User: My target is a polymerase nucleotidyl transferase domain-containing protein from Exiguobacterium: MPLVASRYPDYCAVLLAGSHTRGQATAQSDVDLIIFETSRRQAFRESFLHDGVPVEAFVHSFETIQPFFESDRERDRPSLQRMIADSWTIKDHPHLASIRKEAIQQLADGPIAWTNSEQERTRYFLSDLLDDFESVTNRAEGLAIASRLYEQSIEFILRANRCYIGQGKWAIRALAEFNEDYASRHTAAFELYYQSDDRREVIELLDAYLAPFGGRYFDGFSLGK

The starting design is a 63-residue minibinder: MITFNLDDPAERAAFYRFMYGPRDGWDGGEALEAFARSPRSVRVVREIFGLTAEEWAAIVARH

Predicted complex (target, then binder):
């Protein structure tokens, strides 16, 4: 009798998801499972070792997984949708086709659009950071500002265009999926700055990101009014 | 063990935030291809689900 039947006796469907990254991309890392039970009322996750291999199980019913598709967090950074879309079916079930189709559709649709308030707020704070970068005279401070600009400008241009966002290496990958020219220029501009303290390419590129949305923003901003 | 009362709005919000988080990004397709080349990881999956080599090969062939 397989171990899965002893742990999850009501299981009816199983997906094998690829391991999520925590800075390591090896085939010997986690086994990630999405397990569907027929009558479960509340989803849970648990972790265990099998023969020294980490196993992470996400246990659902077909009802309990639906709110996670609707979560704002999942729509911004679609971890569940990607887990399902890229998964291998270990035990099939008639409902899996519709679940996989929904995950794929949500990835194609992109996140829920920013409200005007969310876009204004983000544009304002990105503008403020870019103003700081332009006026900075201390190299160490400039490097710290540039680090924040790198990710926050990618997040701005992606979300303003209703694209999903990512962190670290996933940010530049998401930018490349959206606009390959932007991703190439982003890398080149920050490389030049880090190598030579020349801020001009970063400033020019980020002003280009802002331009379709009104450019830099200071006059008229309010929060909490 | 961490439990959540989903009738409480604050606990419900935390539950949905943390069930799949934090995740910085995803590369499931590339990860699964690398997984399939690892004899140890494949053995673990086969043992958990009681899969023969033929059954596993059929799963790989479908994907």
């Amino acid at each position: 009798m397989p171990l899965v039947a002893s742990r999850y006796p009501d299981y009816c469907a199983v997906l094998l998801a690829g391991s999520h990254t925590r800075g390591q991309a090896t085939a010997q890392s986690d086994v990630d499972l999405i397990i569907f039970e027929t009558s479960r009322r509340q989803a849970f996750r648990e972790s265990f070792l099998h023969d020294g291999v980490p196993v992470e199980a996400f246990v659902h019913s077909f009802e309990t997984i639906q709110p996670f598709f609707e979560s704002d967090r999942e729509r911004d950074r679609p971890s569940l949708q990607r887990m399902i879309a890229d998964s291998w079916t270990i035990k099939d079930h008639p409902h899996l086709a519709s679940i996989r189709k929904e995950a794929i559709q949500q990835l194609a649709d992109g996140p829920i659009a920013w409200t005007n308030s969310e876009q204004e707020r983000t544009r304002y704070f990105l503008s403020d950071l870019l103003d700081d970068f332009e006026s900075v005279t201390n190299r160490a401070e400039g490097l710290a500002i540039a680090s924040r600009l790198y990710e926050q400008s990618i997040e701005f241009i992606l979300r303003a265009n209703r694209c999903y966002i990512g962190q670290g290496k996933w940010a530049i990958r998401a930018l490349a999926e959206f606009n390959e020219d932007y991703a190439s220029r982003h890398t080149a501009a920050f490389e030049l700055y880090y190598q030579s303290d020349d801020r001009r390419e970063v400033i020019e590129l980020l002003d280009a990101y802002l331009a379709p949305f009104g450019g830099r923003y200071f006059d008229g901003f309010s929060l909490g009014k | 063990m961490i439990t959540f009362n989903l009738d409480d709005p604050a606990e419900r919000a935390a539950f949905y935030r943390f069930m799949y988080g934090p995740r910085d990004g995803w590369d499931g397709g590339e990860a699964l291809e690398a997984f399939a080349r690892s004899p140890r990881s494949v053995r673990v999956v086969r043992e958990i689900f009681g899969l023969t080599a033929e059954e596993w090969a059929a799963i790989v062939a479908r994907h």

How does it sit on the target?

Advisor: In the binder's first helix, Phe15, Tyr16, Met19 and Tyr20 gather around target Phe68. A loop passes target His20 and leads into helix 2, where Leu32 meets target Leu16 and Trp88. Helix 3 runs past target His50 and sets Phe49 among aliphatic side chains, while helix 4 covers target Trp88 and Ile90. Every structure and effect on binding described here is computed rather than measured.

User: Could L32F + I48S weaken the interaction with the target?

Advisor: Yes, it is predicted to weaken it. Binder Phe32 keeps the leucine's neighbours and adds target Asp86. In helix 3, Ser48 touches target Val4 but gives up the isoleucine's packing against target His50 and Val55 and its backbone hydrogen bonds to Leu3 and Val4. Those losses are a plausible cause, though the two mutations aren't separated.

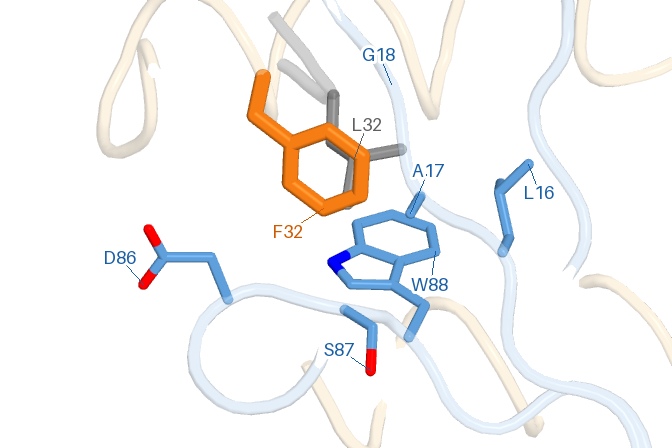
L32F, with the old side chain gray, the new one orange, and target residues including Leu16, Asp86 and Trp88 blue. Dashes in these pictures mark polar contacts in a single prediction; only those that persist from model to model count as bonds in the text.

User: What's Y20F + F49E likely to do to binding?

Advisor: It is expected to diminish it sharply, and no reliable bound arrangement emerges. Binder Tyr20 loses the hydroxyl suited to its hydrogen bond with target His60, while a charge replaces the ring lying against target Val4, Val14, Leu33 and Ile90. Either could be costly.

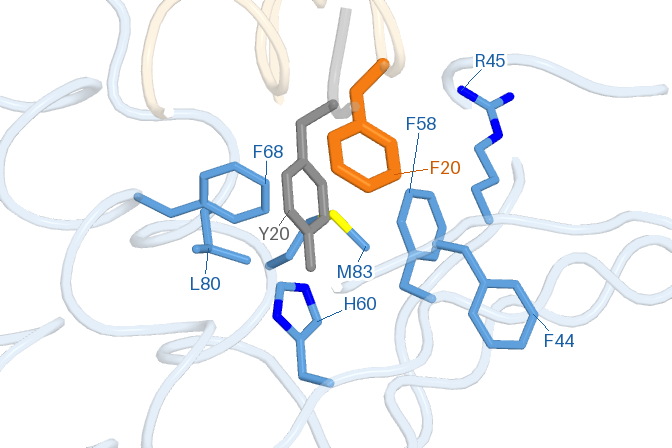
Y20F, shown with target Phe58, His60, Phe68 and Met83.

User: True or false: R23M strengthens binding to the target.

Advisor: False; predicted binding is essentially unchanged. In the binder's loop, Arg23 hydrogen-bonds to target His20 but lies near the like-charged target Arg45. Methionine removes both the bond and the charge, and adds contact with target Phe58 and Met83, so the effects may cancel.

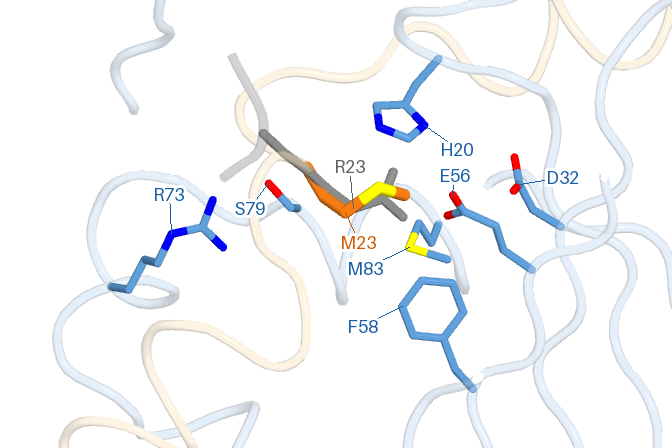
R23M, shown with target His20, Phe58, Ser79 and Met83.

User: I'm tempted to drop P22K + I59V from the panel. Would that mean missing a better binder?

Advisor: No, drop it; modelled binding declines. Loop position 22 has no lasting target contact as proline or lysine. In helix 4, the smaller Val59 still meets target Ile90 and also touches Trp88, so the contacts don't readily explain the decline.

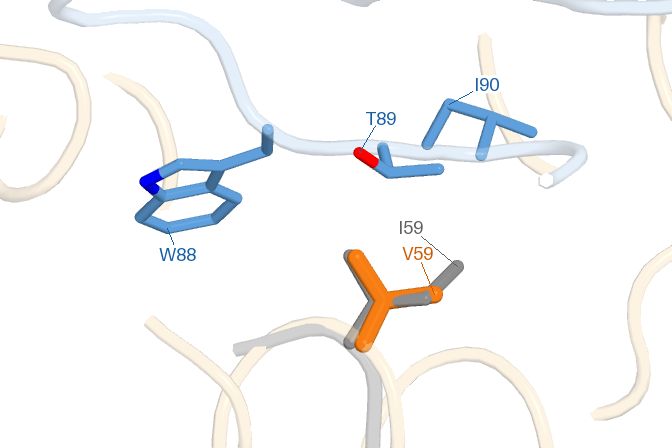
I59V, shown with target Trp88, Thr89 and Ile90.

User: Assuming the E47Y mutant were built, would it beat the incumbent?

Advisor: Probably not; they're predicted to be even, so the starting design stays. The helix 3 glutamate hydrogen-bonds to target His50, whereas tyrosine rests against His50 and target Leu3, apparently an even exchange.

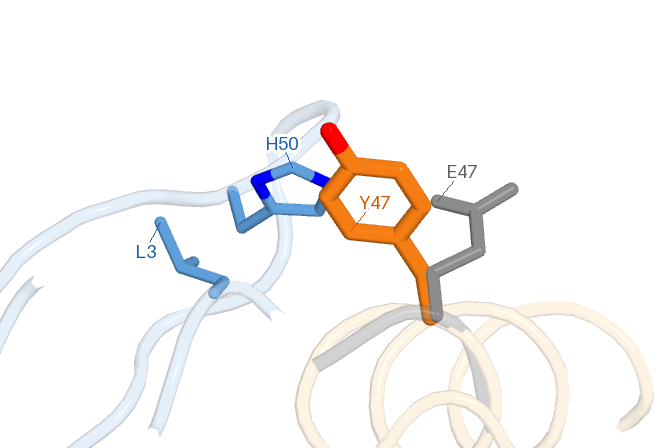
E47Y, shown with target Leu3 and His50.

User: Could P22K alone weaken the interaction?

Advisor: Unlikely; it is expected to stay similar. Like the proline, the lysine finds no steady partner. That points to I59V as the liability in the earlier pair, alone or in combination with the lysine.

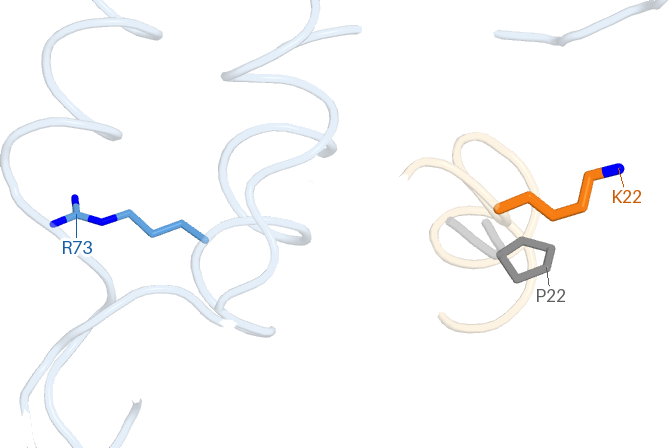
P22K, shown with target Arg73.

User: What's E47L likely to do to binding?

Advisor: It is predicted to enhance it, and this mutant becomes the incumbent. Binder Leu47 hydrogen-bonds to target His50 through its backbone and lies against target Asp51. An uncharged side chain may suit that acidic neighbour better than glutamate, although tyrosine's result suggests that removing the charge isn't sufficient. Farther away, binder Gly29 gains a backbone hydrogen bond to target Asp86, and binder Glu30 a salt bridge to target Arg173.

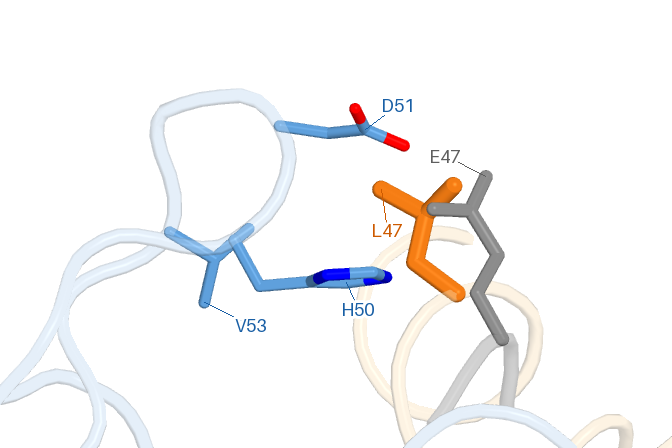
E47L, shown with target His50, Asp51 and Val53.

User: True or false: adding I48L strengthens binding.

Advisor: False; computed binding gets weaker. In the incumbent, Ile48 nestles against target Leu3, Val31, His50 and Val53. Leucine makes backbone hydrogen bonds to target Leu3 and Val4 but retains only the His50 packing, and binder Leu47 loses its contacts. Isoleucine's branching may fit better in this setting.

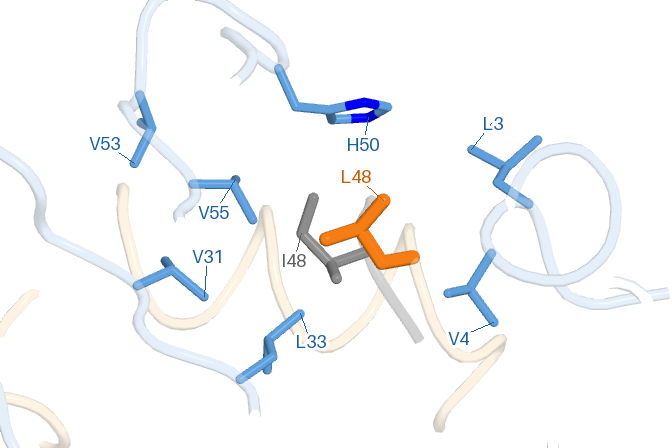
I48L, shown with target Leu3, Val4, Val31, His50 and Val53.

User: Would I miss a better binder by dropping I48R?

Advisor: No, predicted binding declines. Binder Arg48 touches only target Leu3, where it also makes a backbone hydrogen bond, and lets go of target Val31, His50 and Val53. A long, charged side chain seems poorly matched to this largely nonpolar patch.

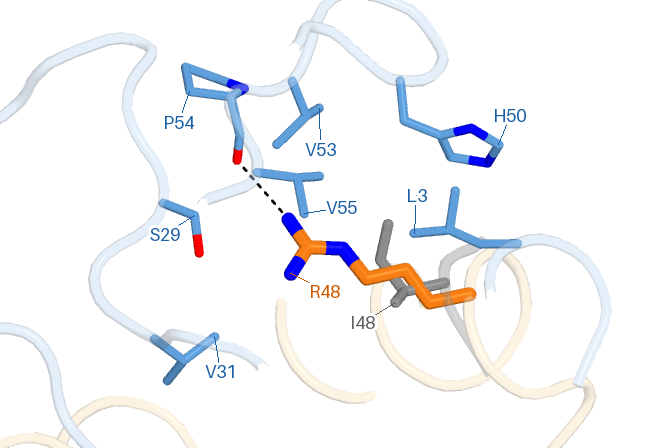
I48R, shown with target Leu3, Val31, His50 and Val53.

User: If the F49Y mutant were built, would it beat the incumbent?

Advisor: Probably not; it is predicted to fall far short, with no dependable placement on the target. The incumbent's Phe49 sits among target Met1, Leu16, Leu33 and Ile90. Tyrosine adds just a hydroxyl, which suggests that this pocket lacks either the room or a polar partner for it.

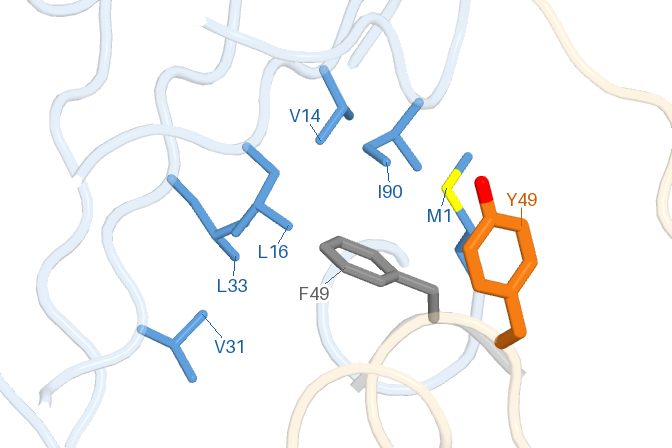
F49Y, shown with target Met1, Leu16, Leu33 and Ile90.

User: Could D24Q weaken the interaction?

Advisor: Unlikely; modelled binding stays similar, and the mutation isn't kept. Glutamine preserves this loop position's contact with target Trp170 and reaches target Gln167. Small losses elsewhere, including binder Phe18's backbone hydrogen bond to target Arg45, may offset that.

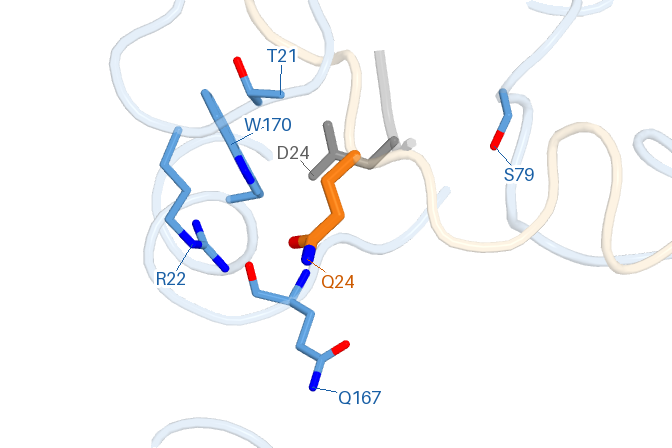
D24Q, shown with target Gln167 and Trp170.

User: What's F35N + F49V likely to do to binding?

Advisor: The prediction is a steep loss, with the complex too uncertain to read new contacts from. Binder Phe35 in helix 2 only grazes target Leu16, whereas Phe49 occupies the nonpolar pocket. Valine may underfill that pocket, though asparagine could also unsettle helix 2.

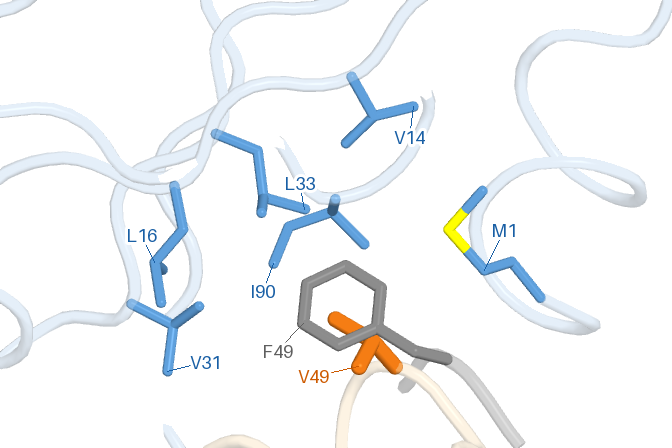
F49V, shown with target Met1, Leu16, Leu33 and Ile90.

User: True or false: F49R strengthens binding.

Advisor: False; predicted binding gets far weaker, and the binder has no convincing position on the target. Putting a charge where the ring meets target Leu16, Leu33 and Ile90 would probably strip it of water with little in return.

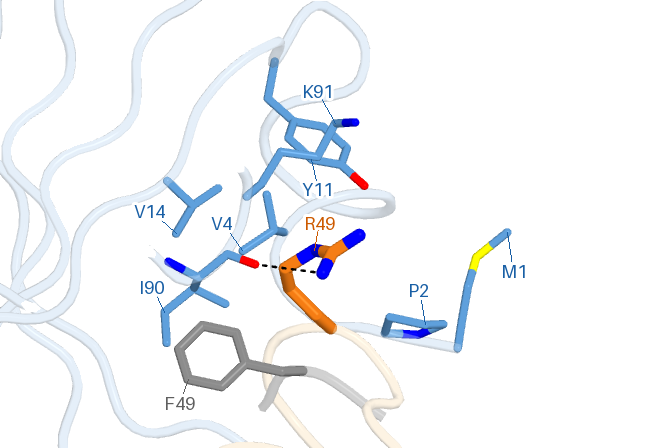
F49R, shown with target Met1, Val4, Val14 and Ile90.

User: I'm tempted to drop L47D. Would I be passing up a better binder?

Advisor: No, drop it; computed binding falls sharply. Binder Asp47 still touches target His50 but loses the leucine's backbone hydrogen bond and its contact with target Asp51. Repulsion from Asp51 is a reasonable inference, since glutamate also trails leucine here.

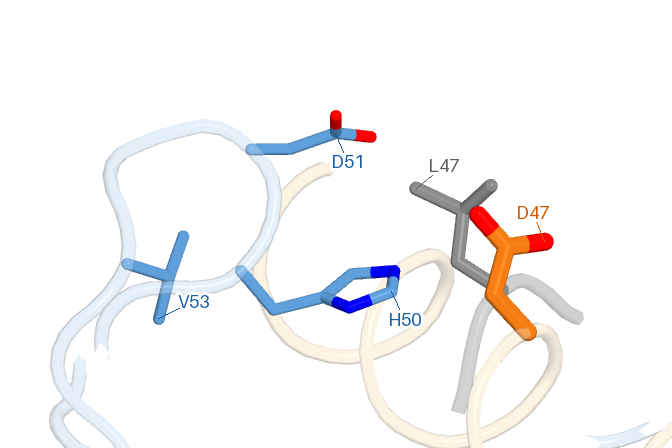
L47D, shown with target His50, Asp51 and Val53.

User: Assuming M19A + L47H were built, would it beat the incumbent?

Advisor: Probably not; it is expected to fall well short. Binder Met19 spreads across target Ala43, Phe44, Arg45, Phe58 and Phe68, while alanine merely brushes Arg45 and Phe58. Binder His47 keeps the backbone bond to target His50 but leaves Asp51. Losing methionine's hydrophobic bulk looks the greater change, but both may contribute.

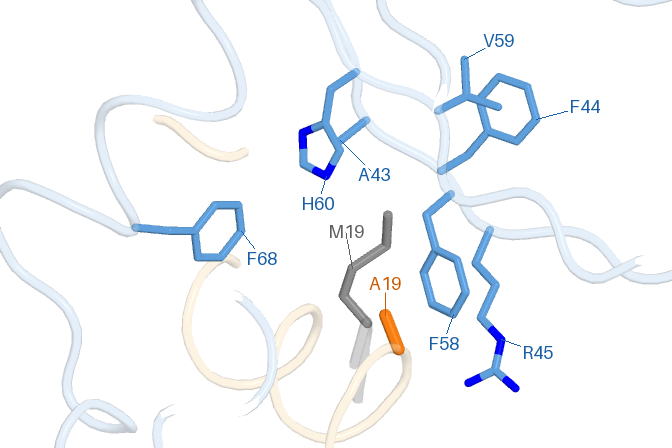
M19A, shown with target Ala43, Phe44, Arg45, Phe58 and Phe68.

User: Could L6S weaken the interaction?

Advisor: Yes, it is predicted to weaken it greatly, leaving no trustworthy model of the complex. Binder Leu6, in the opening loop, touches only target Gln42, which hardly explains so large an effect. It may also support the binder's own fold.

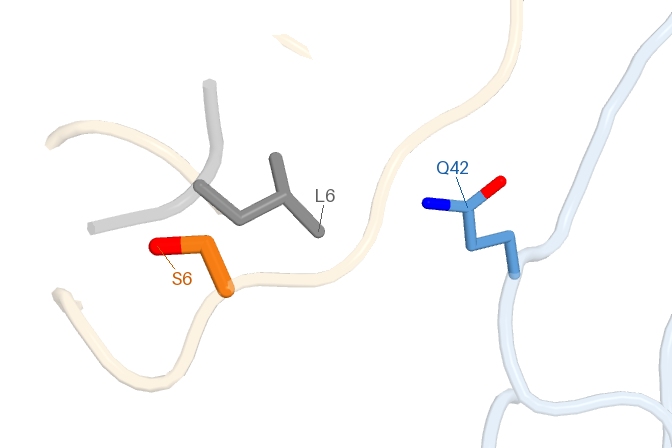
L6S, shown with target Gln42.

User: What's P22D + G29R likely to do to binding?

Advisor: It is expected to enhance it, so both mutations join E47L in the incumbent. Where Pro22 only skims target His20, Asp22 forms a salt bridge with target Arg45. In helix 2, Arg29 replaces glycine's backbone hydrogen bond to target Asp86 with packing and a salt bridge. Each supplies a complementary charge, but their separate contributions are unknown.

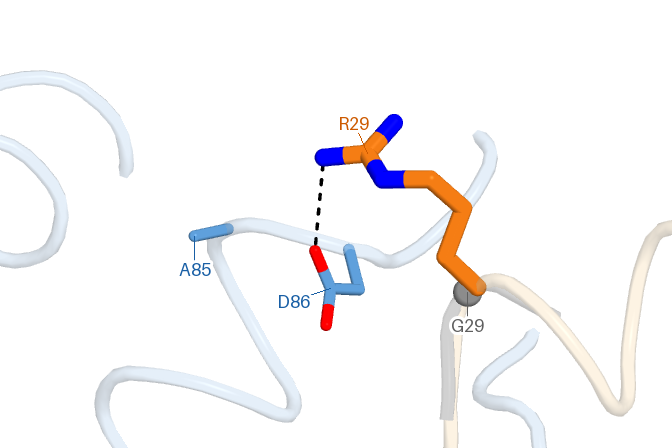
G29R, shown with target Ala85 and Asp86.

User: True or false: F18L + I48L strengthens binding.

Advisor: False; modelled binding is essentially unchanged, and the incumbent stays. Position 18 in helix 1 scarcely reaches target Arg45 either way. Binder Leu48 again trades packing for backbone bonds to target Leu3 and Val4, while binder Phe35 gains contact with target Ser29 and Val31. The earlier cost of I48L doesn't appear, which could reflect F18L or the changed incumbent.

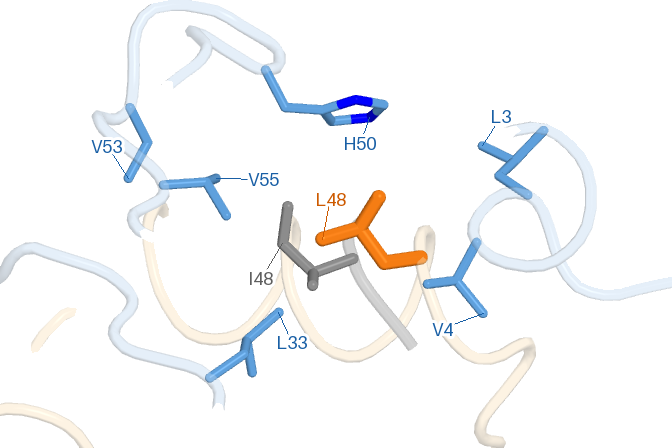
I48L, shown with target Leu3, Val4, His50 and Val53.

User: Which design comes out best overall?

Advisor: The one carrying P22D + G29R + E47L, which has a confidently modelled interface and is predicted to bind far better than the start: MITFNLDDPAERAAFYRFMYGDRDGWDGREALEAFARSPRSVRVVRLIFGLTAEEWAAIVARH

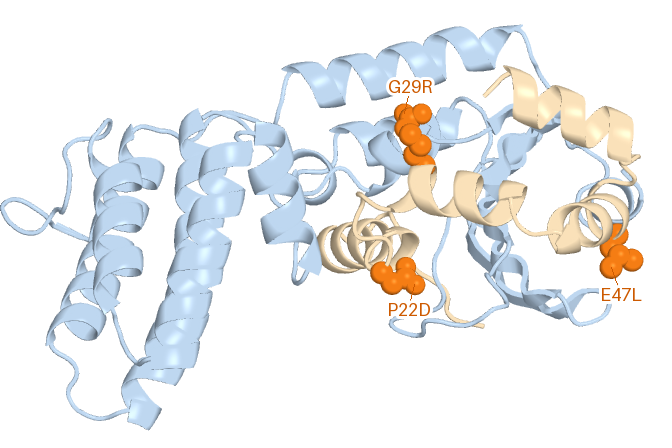
The final complex, with the target pale blue, the binder pale orange, and the side chains that differ from the start as orange spheres.

User: So what does this target want from a binder?

Advisor: The predictions favor well-fitted hydrophobic anchors. The clearest is binder Phe49, in the pocket lined by target Leu16, Leu33 and Ile90. They also favor leucine at 6, leucine at 47 beside target His50 and Asp51, and isoleucine at 48, although leucine is tolerated there in one setting. Met19 and Tyr20 against target Phe58 and Phe68, and Ile59 against target Ile90, look worth keeping, on evidence from paired mutations. Around these anchors, the favored charges are Asp22 facing target Arg45 together with Arg29 facing target Asp86.

The predictions argue against a hydroxyl or charge at binder position 49, an acid at 47, arginine at 48 and serine at 6, and more tentatively against shrinking 19 or 59. Simply reaching more target residues, as Met23, Gln24 and Tyr47 do, brings no predicted gain.